The binder covers a strand surface on a putative sulfur carrier protein from the Terrabacteria group, along with nearby loops, a few helical residues and the C-terminal tail. This surface mixes hydrophobic and charged side chains, and the binder, an 89-residue miniprotein, meets it with helices 3 and 4.

Target sequence: MARVLLPSALRPYADGAHELDIEGPTLRDVLDTLRTRSPALERRLRDERGTLRRYVNFYIDGDECRTLDGVDTPLSATTELMIIPAVAGG

Starting binder: GEEEIARRKAAIIKKIDRLLRQKRVNVKEVFEVVAALRKLAAIDPENARQLRYLARVLEKQVRKLKAKPSPRLNSYIKSILAEIKRHLQ

All structures and binding effects here are computed predictions, not experimental measurements. Each variant makes a substitution in the parent, the best binder so far, which stays in place until a variant improves on it.

Does Ser75 to Glu make binding stronger or weaker?

Prediction: Weaker. Ser75, on binder helix 4, only grazes target Val87, and glutamate finds no lasting partner. Elsewhere, binder Tyr53 rearranges its hydrogen bonds and Tyr76 loses its bond to target Glu64, so the cost may be indirect.

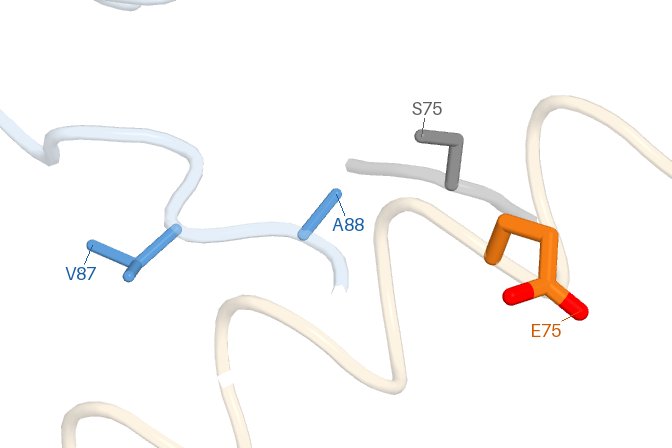
Ser75 to Glu, with the old side chain in gray, the new one in orange, and target Val87 and Ala88 in blue. Here and below, any dashes link polar atoms that lie close in one sampled model; a bond that most other predictions lack is treated as absent in the text.

Relative to the parent, would Gln61 to Lys raise or lower binding?

Prediction: Lower it, and sharply. Gln61, on helix 3, rests against target Tyr59 and hydrogen-bonds to the backbone of Gly62. The variant cannot be placed reliably on the target, so its contacts are unknown. A neutral amide probably fits here in a way that a longer, charged side chain cannot.

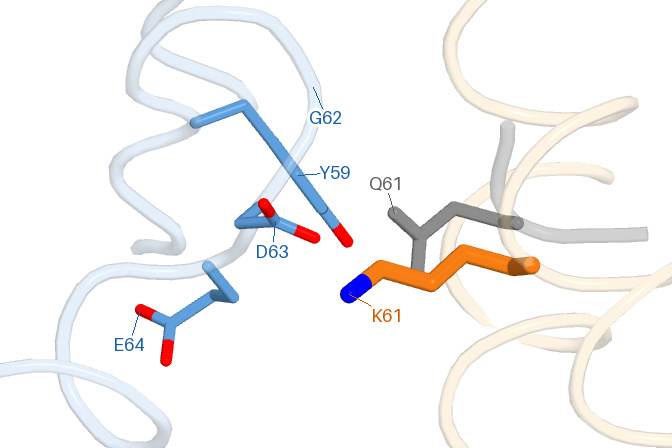
Gln61 to Lys, with target Tyr59, Gly62, Asp63 and Glu64.

What is the verdict on Arg86 to Glu?

Prediction: Neutral. Arg86, on helix 4, brushes target Ser8 and Pro85, while glutamate brushes only Ser8. Tolerance of a charge reversal suggests that this rim position contributes little.

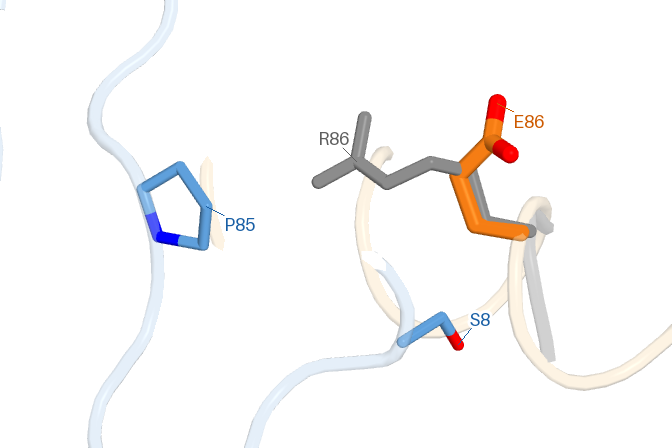
Arg86 to Glu, with target Ser8 and Pro85.

How would Ile80 to Met change engagement with the target?

Prediction: It weakens engagement greatly. Ile80, on helix 4, nestles against target Tyr59 and Ile84, and no dependable bound structure emerges with methionine. Both side chains are hydrophobic, so isoleucine's compact, branched shape is probably what matters.

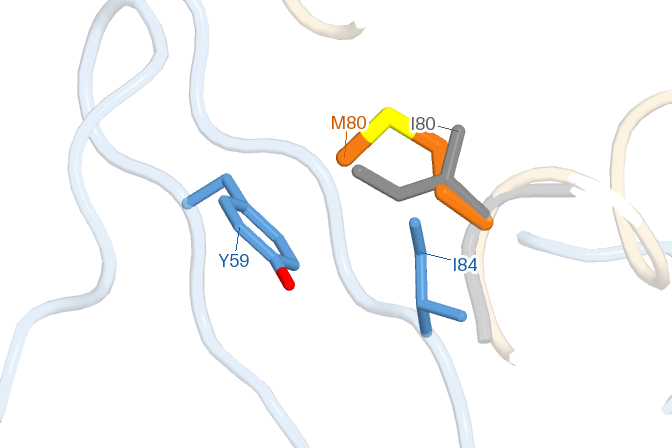
Ile80 to Met, with target Tyr59 and Ile84.

Is there a binding penalty or bonus from Arg56 to His?

Prediction: Neither. Arg56, on helix 3, forms a salt bridge with target Glu80, whereas histidine only skims Asp61 and Gly62. The bridge seems dispensable, although a new hydrogen bond from binder Gln50 to target Arg11 may help compensate.

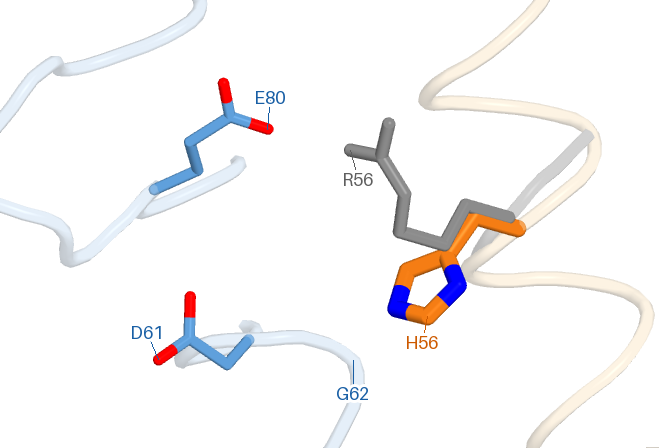
Arg56 to His, with target Asp61, Gly62 and Glu80.

Is the Ala82 to Met variant a stronger or weaker binder?

Prediction: About equal. On helix 4, alanine scarcely reaches target Val87, while methionine lies against it. The added hydrophobic contact may be too peripheral to repay the cost of ordering a flexible side chain.

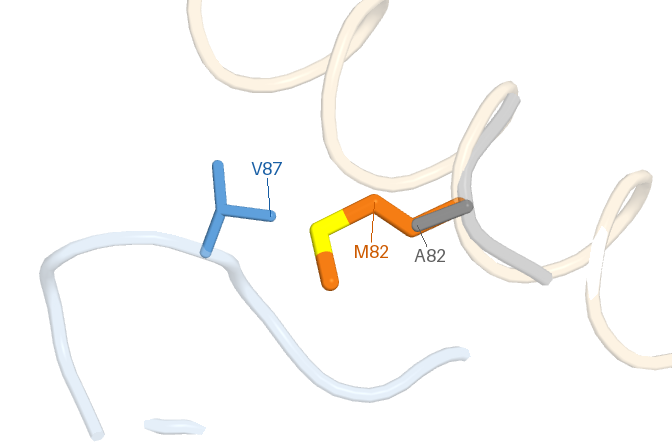
Ala82 to Met, with target Val87.

Would Gln50 to Glu be expected to raise or lower binding?

Prediction: It would likely leave binding unchanged. Gln50, on helix 3, lightly touches target Leu5, Arg11, His18 and Met82. Glutamate hydrogen-bonds to His18, while binder Tyr53 shifts its contacts. An exposed hydrogen bond often gains little over bonding to water, which may apply here.

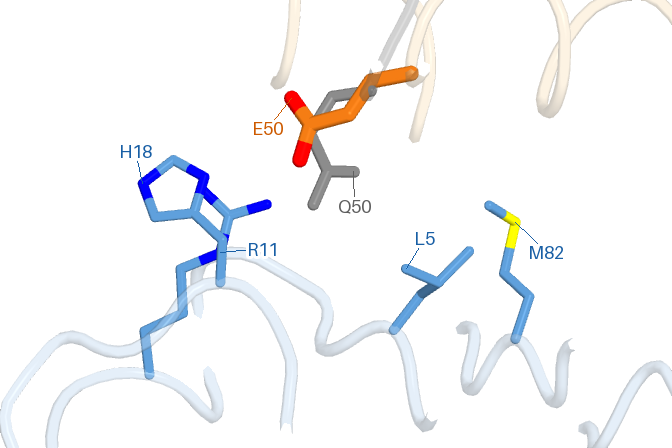
Gln50 to Glu, with target Leu5, Arg11, His18 and Met82.

What is the verdict on Tyr76 to Met?

Prediction: Beneficial. Tyr76, on helix 4, lies against target Asn57, Tyr59 and Glu64 and hydrogen-bonds to Glu64. Methionine keeps only the packing with Tyr59 and Glu64, while binder Ser75 gains a hydrogen bond to the backbone of target Gly89. The slimmer side chain may let the target's tail settle closer. Met76 is carried forward in the new parent.

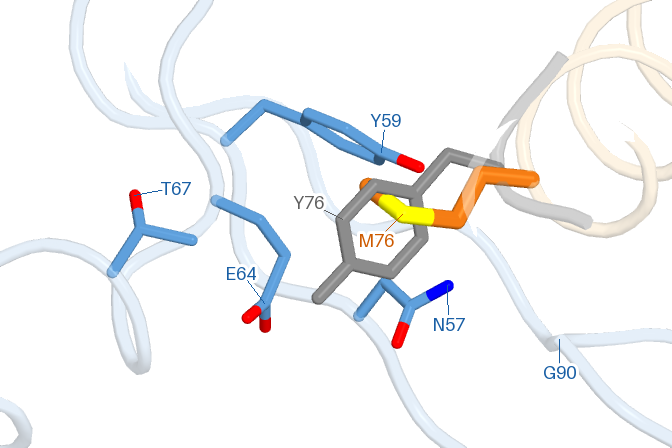
Tyr76 to Met, with target Asn57, Tyr59, Glu64, Thr67 and Gly90.

How would Gln50 to His change engagement?

Prediction: It strengthens engagement. Histidine replaces glutamine's glancing contacts with a hydrogen bond to target Arg11, although binder Tyr53 stops leaning on target Arg3. The rigid ring may present its bonding atom at less cost than a flexible chain would. His50 joins Met76 in the parent.

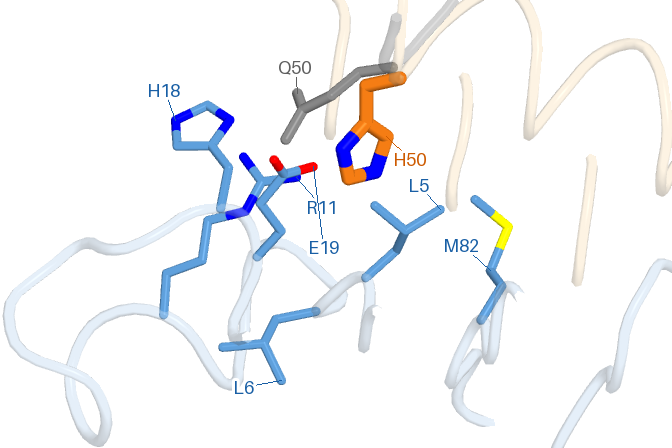
Gln50 to His, with target Leu5, Arg11, His18 and their neighbours.

Does Lys64 to Thr bring a binding penalty or a bonus?

Prediction: A large penalty. Lys64, on helix 3, forms a salt bridge with target Asp63, while the short, neutral threonine makes no stable contact. The bridge from binder Arg72 to target Glu64 also disappears. This acidic loop appears to need a positive charge with enough reach to meet Asp63.

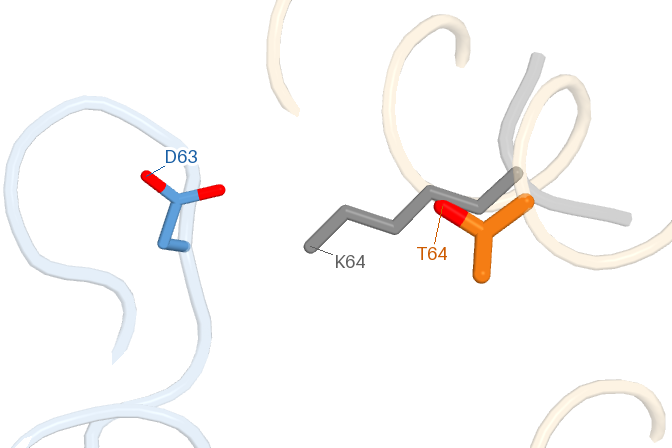
Lys64 to Thr, with target Asp63.

Which word fits binding after Tyr53 to Phe: stronger or weaker?

Prediction: Weaker. Tyr53, on helix 3, sits against target Leu5 and Glu80 and hydrogen-bonds to Glu80. Phenylalanine keeps that packing and adds Met82, but lacks the hydroxyl for the bond. A wholly nonpolar ring may be a poor match for this partly charged patch.

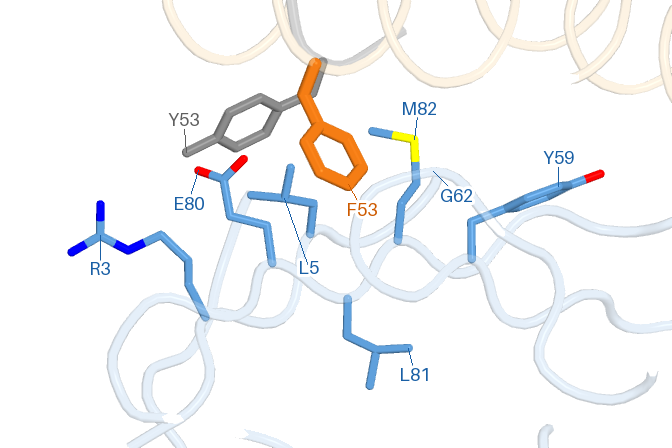
Tyr53 to Phe, with target Arg3, Leu5, Glu80, Met82 and their neighbours.

Relative to the parent, would Tyr53 to Glu raise or lower binding?

Prediction: Raise it, by a wide margin. Glutamate tucks against target Leu5, Glu80 and Met82, but loses the hydrogen bond and brings its negative charge near Asp61 and Glu80. Elsewhere, binder Met76 gains contact with target Gly90, and binder Arg72 loses its bridge to target Glu64. These contacts do not explain the gain, since phenylalanine touches the same residues and like charges should repel. Glu53 is carried forward with His50 and Met76.

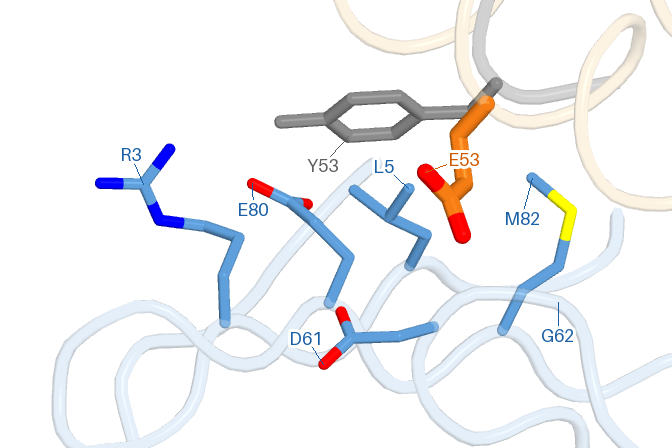
Tyr53 to Glu, with target Arg3, Leu5, Asp61, Gly62, Glu80 and Met82.

What is the verdict on Glu53 to Arg?

Prediction: Detrimental. Arginine forms salt bridges with target Glu19 and Glu80, but leaves Met82 and approaches the positive Arg3. Binder Arg49 loses its hold on target Arg3 and Glu19, and binder His50 loses contact with target Leu5. Disturbing these neighbours may outweigh the new bridges, including those from binder Arg56 and Arg72.

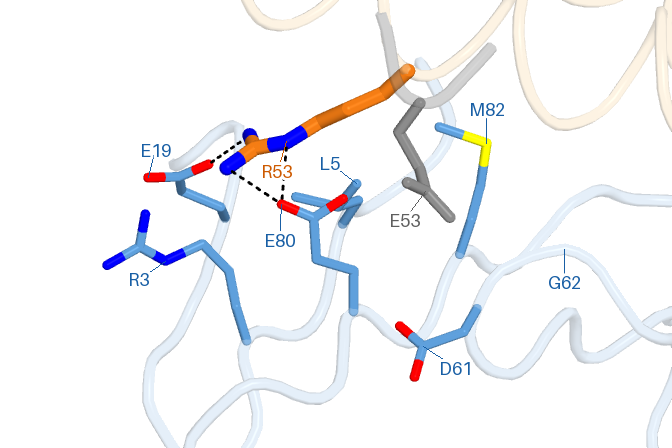
Glu53 to Arg, with target Arg3, Leu5, Glu19, Glu80, Met82 and their neighbours.

How would Arg86 to Lys change engagement?

Prediction: It leaves engagement about the same. Lysine keeps the positive charge and the faint contact with target Ser8, dropping the one with Pro85. As with glutamate, the position seems too marginal to matter.

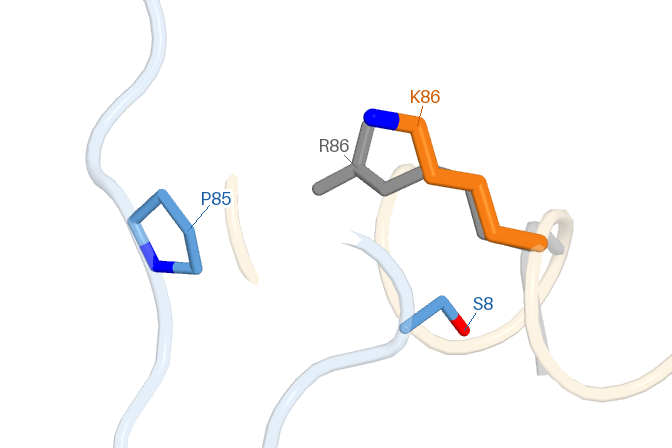
Arg86 to Lys, with target Ser8 and Pro85.

Is there a binding penalty or bonus from Ser79 to Ile?

Prediction: A penalty. Ser79, on helix 4, sits against target Ala86 and hydrogen-bonds to the backbone of Val87. Isoleucine keeps only the Ala86 contact. Binder Met76 also parts from target Glu64 and Gly90, and binder Ile80 from target Ile84, suggesting that the branched bulk unsettles nearby packing.

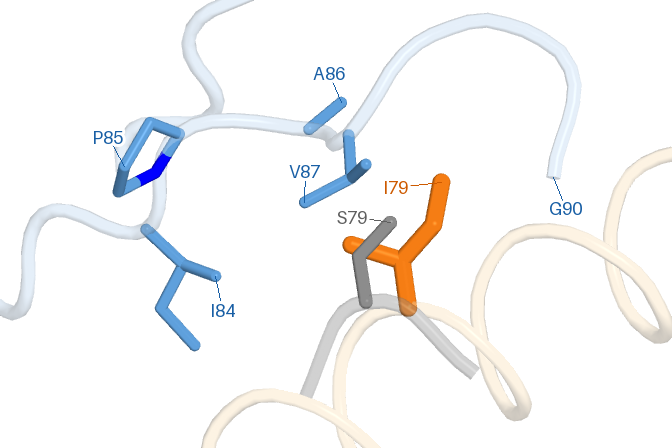
Ser79 to Ile, with target Ile84, Pro85, Ala86, Val87 and Gly90.

Does Ser79 to Phe make binding stronger or weaker?

Prediction: Weaker. The ring covers target Ala86 and Val87, but the backbone hydrogen bond is lost again, as is the contact between binder Met76 and target Gly90. Both substitutions suggest that the tail prefers a small hydrogen-bonding partner here to more hydrophobic surface.

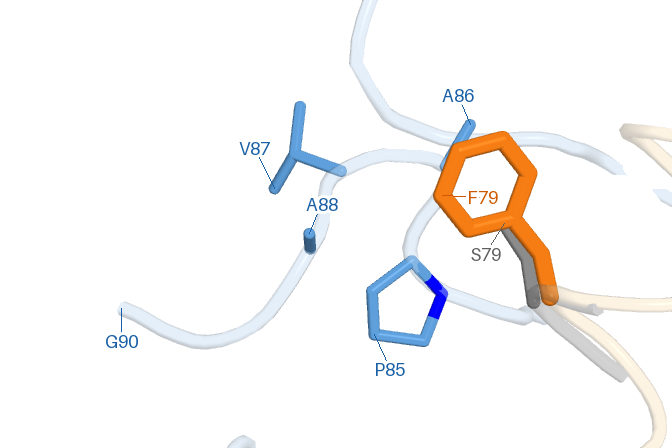
Ser79 to Phe, with target Pro85, Ala86, Val87, Ala88 and Gly90.

Would His50 to Phe be expected to raise or lower binding?

Prediction: Neither, most likely. In this parent, His50 rests on target Leu5 and no longer shows its bond to Arg11. Phenylalanine contacts Leu5 and Met82. Its similar showing suggests that a flat ring matters more here than hydrogen bonding. The parent keeps His50.

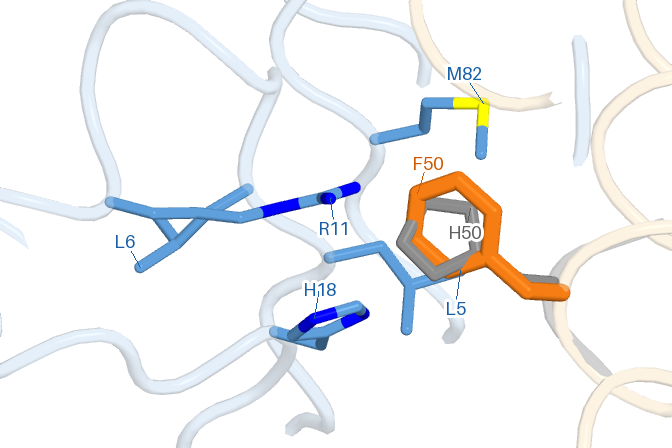
His50 to Phe, with target Leu5, Leu6, Arg11, His18 and Met82.

The best design overall combines Gln50 to His, Tyr53 to Glu and Tyr76 to Met. It is predicted to bind far better than the starting binder, and its interface is modelled with confidence.

Final binder: GEEEIARRKAAIIKKIDRLLRQKRVNVKEVFEVVAALRKLAAIDPENARHLRELARVLEKQVRKLKAKPSPRLNSMIKSILAEIKRHLQ

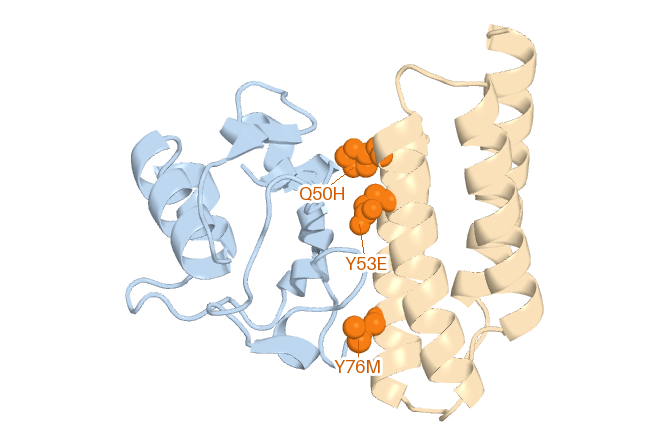
The whole final complex, with the target in pale blue, the binder in pale orange and the side chains that differ from the start as orange spheres.

Against this target, the predictions favor a hydrophobic centre, with binder Leu54, Val57, Met76 and Ile80 covering target Tyr59, Met82 and Ile84. Shape appears to count: methionine beats tyrosine at position 76 but falls far short of isoleucine at 80. Around that centre, they favor binder Gln61 and Ser79 for hydrogen bonds to the target backbone, and Lys64 for its salt bridge to target Asp63. Binder position 50 does best with a ring, either histidine or phenylalanine, and position 53 with glutamate, for reasons the contacts leave open.

Binder positions 56, 82 and 86 tolerate the substitutions tried. The predictions argue most strongly against lysine at 61, threonine at 64 and methionine at 80, and also against bulky hydrophobic side chains at 79, glutamate at 75, and phenylalanine or arginine at 53.